# Mutating a nanobody against heat shock protein 15

The target was heat shock protein 15 from Pseudomonadota, a small ribosome-associated bacterial protein. The site covered a short helix and the strand and loop leading into it, and the binder was a 121-residue nanobody.

Target sequence: MDEQRLDKWLWCTRFLKTRSLAHDTIKAGRVSVNGVTAKPAKTVSVGDEIVINQPPYQFIVQVLGIAAQRVSAPLARTLYAETAASLEARESLAETLRLGHSHEDRTAGKLSKRDRRAREAMKRDSWRESP

Starting nanobody: QVQLVESGGRLVQTGGSLRLSCAASGDTSRIFSMGWFRQAPGKEREFVAAIRVIDGDTYYADSVAGRFTISRDNAKNTVALQMNSLKPEDTAIYYCAALLPLSSTDLREYWGQGTQVTVSS

The predicted pose of the binder on its target:
């Protein structure tokens, strides 16, 4: 079965800018694989679940592919799928932080379907480096 | 070996529409994802759109969201880019790219030669 070092995978998929930063992030205990906090030597395979903690946000993704080298950021997004629960939690937190500032004394702000979709796209791009 | 061939690039007027196509040939049964990038003179290559094969999930650059649509014909191993409401800023060479394995496991990024799109004022 194909495996790749976790630090390389995080770098190839552009979750982290450099392999050294990926290594340090794992060493700091911010990354888990299948429910177990990863050590720097950890490898991952297709089907593994990875939790990446980048406060205040947490990303929960399933590995769908392993690239031999760092790929362009937009194609890198195709190598994993964020869980629906993870995406919903991140969107809810981001909205709470925005609305808490802007709408304290009013009916809870209701985003239009278009606004919600635009926010989803922006958040997906903003937590990963652009090309 | 895989070859990606873009087609459909041409001159169009502002506000017009154009459909680009990318045909993959060779050992294509294992294409993982495909996408479109573009490069205007004097600028770096930038992302336009991508699609993942297994679930059809799509991704777009903010600059084209709502105007461009990527789609894939699984039977023909082709991906298309429908471009509507074209602007002069969309003028570029458009490149098709794909992720697929060279060997049994590791995905690699492959590129086409590009097709020119020119949007006149």
């Amino acid at each position: 079965m194909d495996e790749q070092r976790l630090d390389k995978w995080l770098w190839c998929t552009r979750f982290l800018k450099t392999r050294s930063l990926a290594h340090d992030t794992i060493k700091a205990g911010r990354v888990s694989v299948n429910g177990v906090t990863a050590k720097p030597a950890k490898t991952v395979s297709v089907g593994d679940e990875i939790v990446i903690n980048q406060p205040p946000y947490q990303f929960i993704v399933q590995v769908l592919g392993i690239a031999a080298q760092r790929v362009s950021a937009p194609l890198a997004r195709t190598l994993y799928a964020e869980t629906a629960a993870s995406l919903e939690a991140r969107e809810s937190l981001a909205e709470t932080l925005r609305l808490g500032h802007s709408h304290e004394d009013r009916t809870a702000g209701k985003l239009s379907k278009r606004d919600r979709r635009a926010r989803e796209a922006m958040k997906r791009d903003s937590w990963r480096e652009s090309p | 070996q895989v070859q990606l061939v873009e087609s459909g690039g041409r001159l169009v007027q502002t506000g017009g529409s154009l459909r680009l196509s990318c045909a993959a040939s060779g050992d294509t049964s294992r294409i993982f994802s495909m996408g479109w990038f573009r490069q205007a003179p004097g600028k770096e290559r930038e992302f336009v759109a991508a699609i993942r094969v297994i679930d059809g999930d799509t991704y777009y650059a903010d600059s084209v969201a709502g105007r461009f649509t990527i789609s894939r014909d699984n039977a023909k191993n082709t991906v298309a880019l429908q471009m509507n409401s074209l602007k002069p800023e969309d003028t570029a060479i458009y490149y098709c790219a794909a992720l697929l394995p060279l060997s049994s496991t590791d995905l690699r990024e492959y590129w086409g030669q590009g097709t020119q799109v020119t949007v006149s004022s």

All structures here were computed, and each effect came from a prediction model's rating of the interface rather than a measurement. Numbering runs sequentially along each chain, without an antibody scheme.

At the start, the nanobody's Phe32 and Leu99 covered a hydrophobic patch formed by target Leu64, Val71, Leu75 and Leu79, while its framework Phe37 and Phe47 met target Pro74. Each step mutated the best design so far, called the incumbent.

## Step 1: L99N

Binder Leu99, in CDR3, rested against target Val71, Leu75 and Leu79. Relative to the incumbent, L99N was predicted to disfavor complex formation, and it was dropped. The mutant could not be placed reliably. Most likely a polar amide was a poor substitute among three aliphatic side chains that offer no hydrogen bonds.

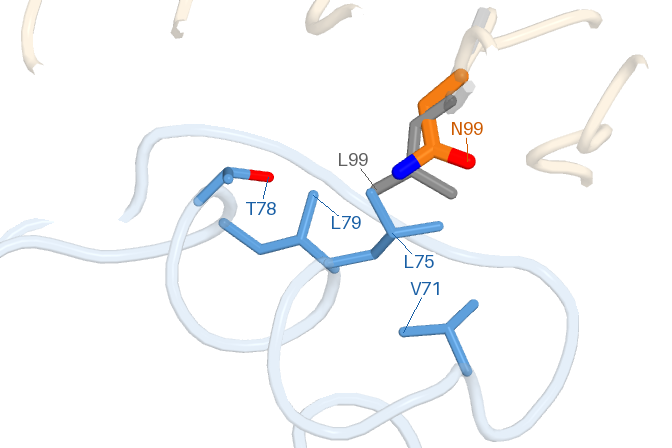
L99N, with the old side chain gray, the new one orange, and target Val71, Leu75, Thr78 and Leu79 blue. Dashes in these pictures mark polar contacts in a single prediction; a bond that most other predictions lack is treated as absent in the text.

## Step 2: G35P

Binder Gly35, in CDR1, only grazed target Leu75. The prediction classed G35P as strongly affinity-reducing, and it was discarded. No trustworthy pose emerged. Proline adds bulk and removes a backbone NH, so it may have crowded this spot or distorted the nanobody's strand.

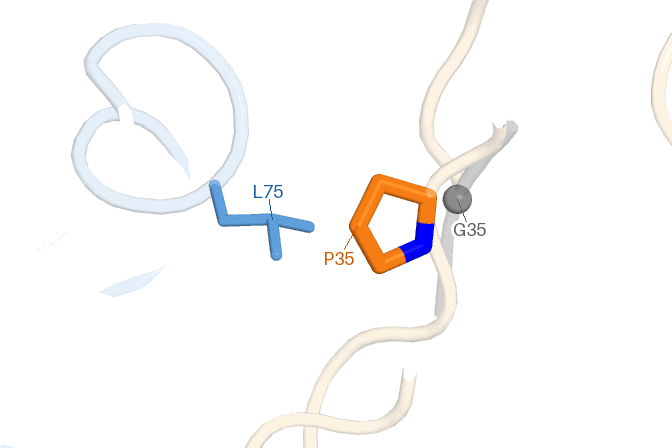
G35P overlaid on the earlier pose, beside target Leu75.

## Step 3: R30N + D57K

Neither Arg30 in the binder's CDR1 nor Asp57 in its CDR2 touched the target consistently. The binder carrying R30N + D57K far outperformed the incumbent in predicted binding and replaced it.

Asn30 made no steady contact either, but Lys57 lay against target Glu129 and formed a salt bridge with it. Binder Phe47 also gained packing with target Trp127, and binder Glu109 with target Ser72. Reversing a negative charge near a glutamate is the plausible explanation, although neither mutation was tested alone.

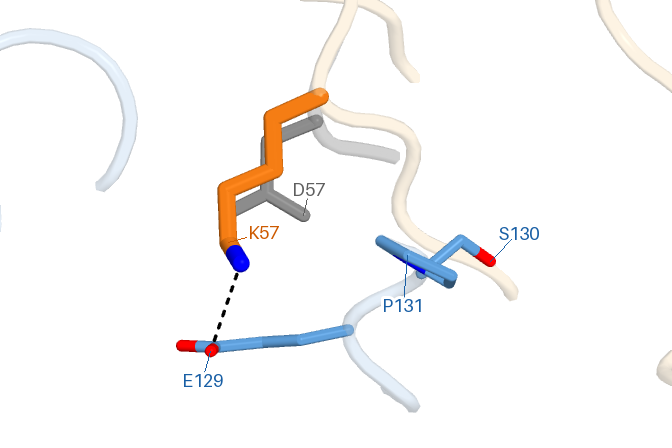
D57K with target Glu129, Ser130 and Pro131.

## Step 4: S104R

Binder Ser104, in CDR3, had no lasting target contact. Applied to the incumbent, S104R was computed to be about binding-neutral and was not kept. The arginine merely brushed target Met1 and Asp2, probably too loosely for its charge to count.

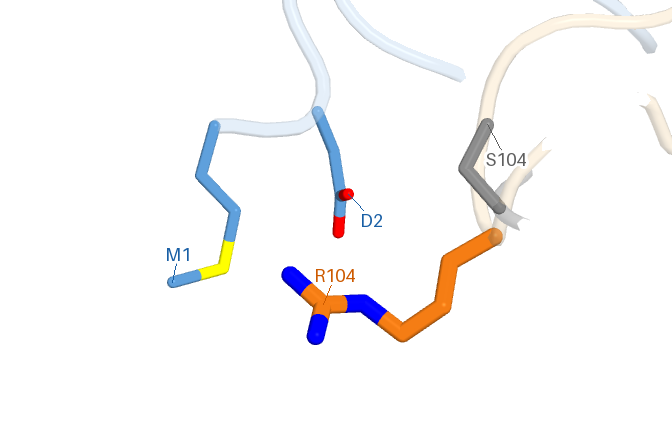
S104R near target Met1 and Asp2.

## Step 5: Y59I

Binder Tyr59, in CDR2, lay across target Arg77, Trp127 and Glu129. With Y59I introduced, binding was expected to weaken, so the tyrosine stayed. Isoleucine retained only the Arg77 contact, suggesting that a short, branched side chain covered this surface less well than a flat ring.

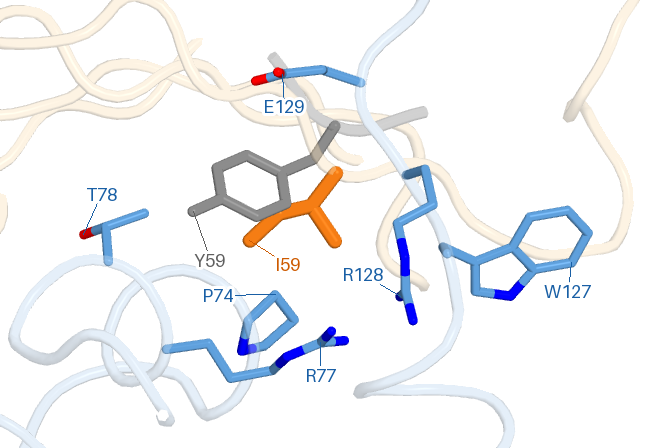
Y59I among target residues including Arg77, Thr78, Trp127 and Glu129.

## Step 6: S33T + E109N

Binder Ser33, in CDR1, touched and hydrogen-bonded to target Thr78. Binder Glu109, in CDR3, leaned on target Val71, Ser72 and Leu75, hydrogen-bonding to both the backbone and side chain of Ser72. Grafting S33T + E109N onto the incumbent greatly loosened its modelled grip, and the pair was rejected.

The resulting pose was uncertain. Asparagine may have been too short to reach Ser72, or threonine's extra methyl may have crowded Thr78, but the two effects could not be separated.

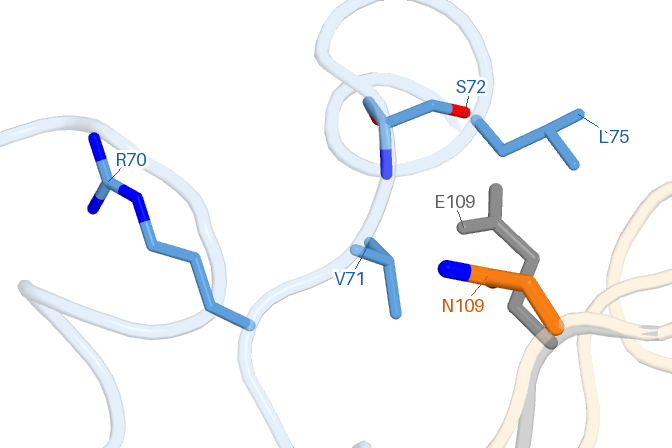
E109N overlaid on the earlier pose, with target Arg70, Val71, Ser72 and Leu75.

## Step 7: G35L

This mutation put leucine at binder Gly35, which lightly touched target Leu75. Relative to the incumbent, G35L seemed in the prediction to strongly disfavor complex formation, and glycine remained. There was no reliable pose to inspect. Since leucine and proline both fared badly, lack of room is the simplest inference, even with a hydrophobic neighbor on offer.

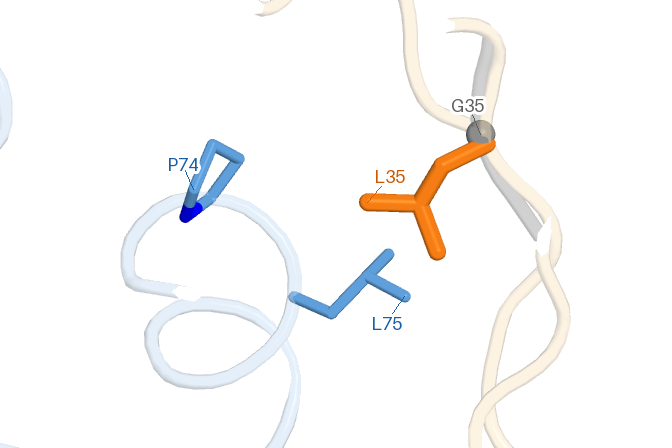
G35L overlaid on the earlier pose, beside target Pro74 and Leu75.

## Step 8: P101G

Binder Pro101 sat in CDR3 without a steady target partner. P101G was classed as affinity-enhancing in the prediction and joined the incumbent.

Gly101 had no steady partner either, but binder Ser104 gained a backbone-to-backbone hydrogen bond with target Ile66. Removing proline's ring may have let the loop settle against the target strand.

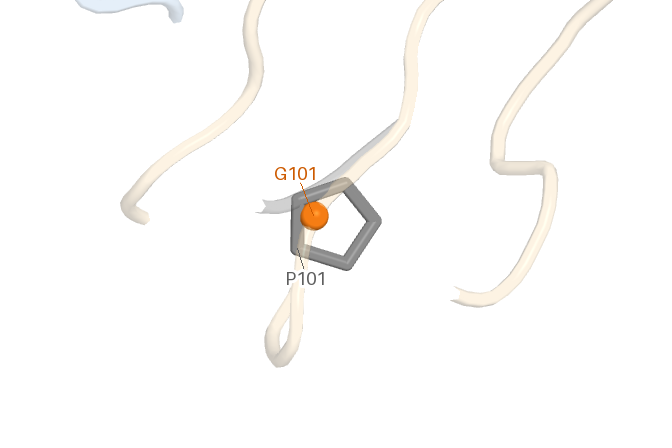
P101G, with no target residue close enough to draw.

## Step 9: S104R

Binder Ser104 now bonded to target Ile66 through its backbone. The binder carrying S104R roughly matched the incumbent in predicted binding and was set aside. Arginine preserved that bond and added packing against target Val46. The useful interaction here apparently belonged to the main chain, which either residue could supply.

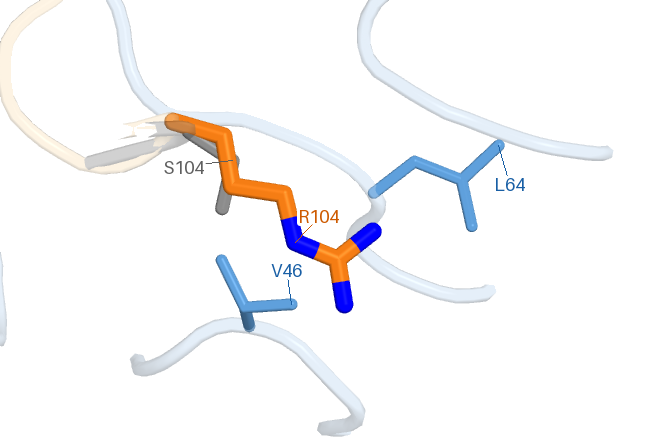
S104R with target Val46 and Leu64.

## Step 10: S29F

Binder Ser29, in CDR1, made no consistent contact. Applied to the incumbent, S29F was essentially neutral for modelled binding and was not carried forward. The ring found no steady purchase on the target. Elsewhere, binder Ile54 came to rest on target Leu64, without evident benefit.

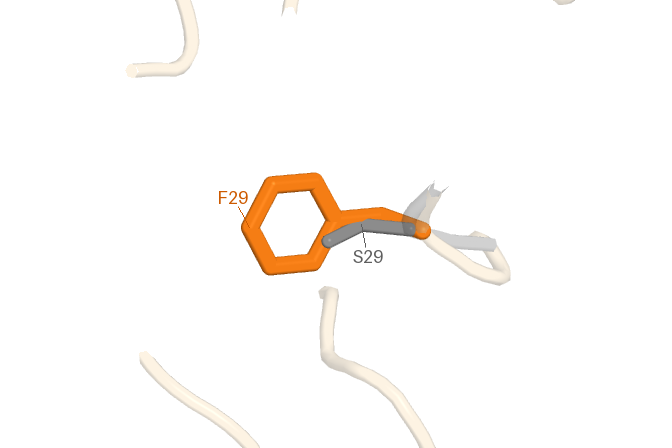
S29F, with no target residue near enough to show.

## Step 11: A98G

Binder Ala98, at the base of CDR3, just reached target Leu75. With A98G introduced, binding was expected to improve, and this became the incumbent.

Gly98 touched Leu75 just as lightly, while binder Ile54 gained packing against target Leu64. That contact had also appeared with the neutral S29F, so the contacts do not explain the gain. A subtle relaxation of CDR3 is one possibility.

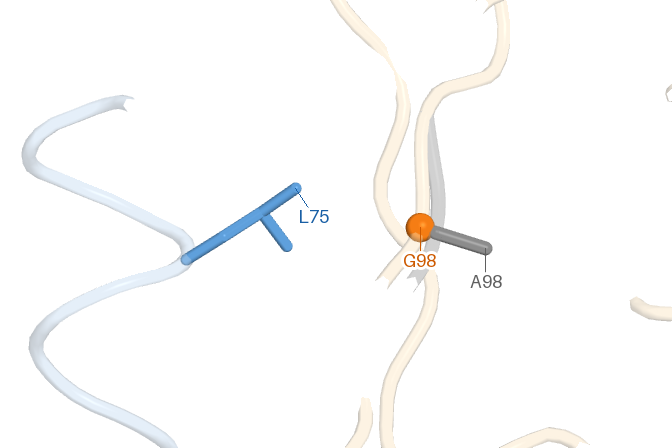
A98G beside target Leu75.

## Step 12: S33R + L107A

Binder Ser33 still hydrogen-bonded to target Thr78. Binder Leu107, in CDR3, packed against target Ile66 and Ala67 and paired its backbone with Ile66 and Ala68. Grafting S33R + L107A onto the incumbent sharply loosened its predicted grip, and both mutations were dropped.

No dependable pose was found. Arginine may not have fitted the serine's niche, and alanine may have removed packing that supported the backbone pairing. Either or both could have been responsible.

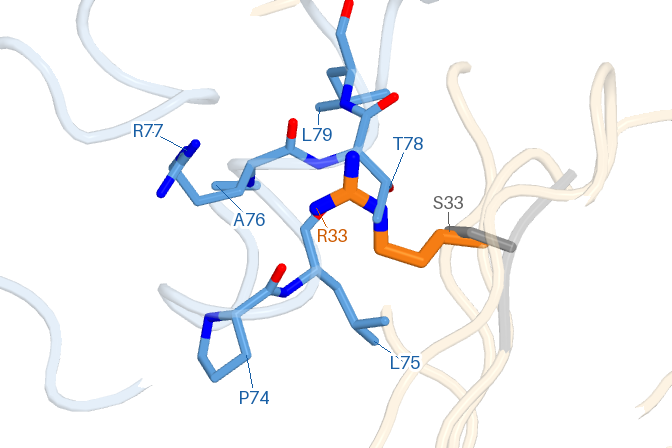
S33R overlaid on the earlier pose, against target Pro74 through Leu79.

## Step 13: F32L

Binder Phe32, in CDR1, spanned target Leu64, Gly65, Thr78 and Leu79. Compared with the incumbent, F32L was computed to heavily disfavor complex formation and was rejected. The mutant had no well-defined placement. Hydrophobicity alone seemed insufficient, perhaps because bridging strand and helix took the breadth of a ring.

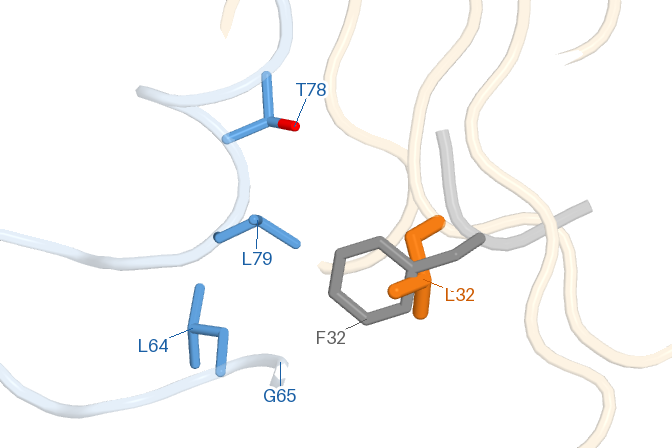
F32L with target Leu64, Gly65, Thr78 and Leu79.

## Step 14: T58P + Y59F

Binder Thr58, in CDR2, hydrogen-bonded to target Ser130, including backbone to backbone, while binder Tyr59 now contacted target Thr78, Trp127 and Glu129. The prediction classed T58P + Y59F as roughly affinity-neutral, and the incumbent stood.

Pro58 lost the Ser130 bonds, and Phe59 rested on target Arg77 and Thr78. Those lost contacts with the target's C-terminal stretch therefore looked dispensable or compensated. Alongside Y59I, this hinted that the ring mattered more than its hydroxyl or exact partners.

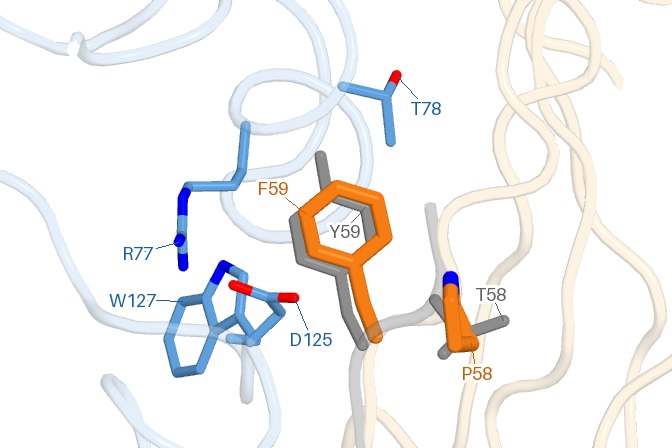
T58P + Y59F, with the old binder overlaid on the new pose, near target Arg77, Thr78, Asp125 and Trp127.

## Step 15: F32L + S104P

Binder Phe32 covered the patch around target Leu64 and Leu79, and binder Ser104 held its backbone bond to target Ile66. The binder carrying F32L + S104P fell far below the incumbent in predicted binding and was discarded.

Its pose was unreliable. Proline could have disturbed the backbone pairing, but F32L alone had already caused a large loss, so the effect of S104P remained unknown.

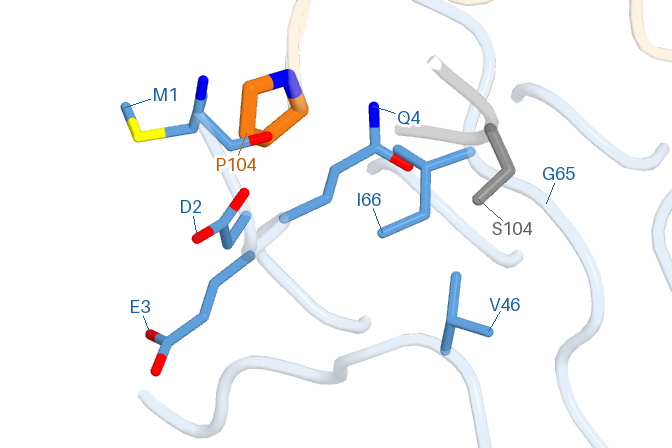
S104P overlaid on the earlier pose, with target residues including Met1, Asp2, Val46 and Ile66.

## The final design and what this target wants

The best design carried R30N + D57K + A98G + P101G. It was predicted to bind far better than the starting nanobody, with a confidently modelled interface.

Final sequence: QVQLVESGGRLVQTGGSLRLSCAASGDTSNIFSMGWFRQAPGKEREFVAAIRVIDGKTYYADSVAGRFTISRDNAKNTVALQMNSLKPEDTAIYYCAGLLGLSSTDLREYWGQGTQVTVSS

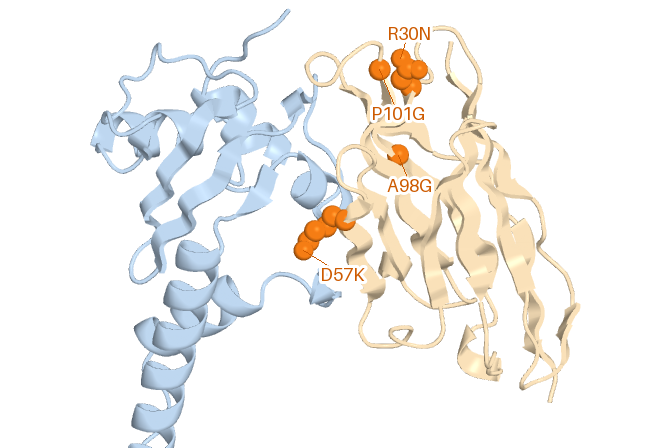
The final complex, with the target pale blue, the binder pale orange and the mutated side chains as orange spheres.

The predictions favored a hydrophobic center, with an aromatic ring at binder position 32 and leucine at 99 covering target Leu64, Val71, Leu75 and Leu79. Around it, the binder's Ser33 and Glu109 hydrogen-bonded to target Thr78 and Ser72, and its Leu107 paired with the target strand. These three looked worth preserving, though each was changed only in a double mutant.

In CDR2, the predictions favored an aromatic residue at 59 and lysine at 57 facing target Glu129, the latter tested only alongside R30N. In CDR3 they favored glycine at 98 and 101, possibly for loop freedom. Larger side chains at binder positions 29 and 104 bought nothing clear. The changes to avoid were bulk or proline at 35, a polar amide at 99, and an aliphatic replacement for the ring at 32 or 59.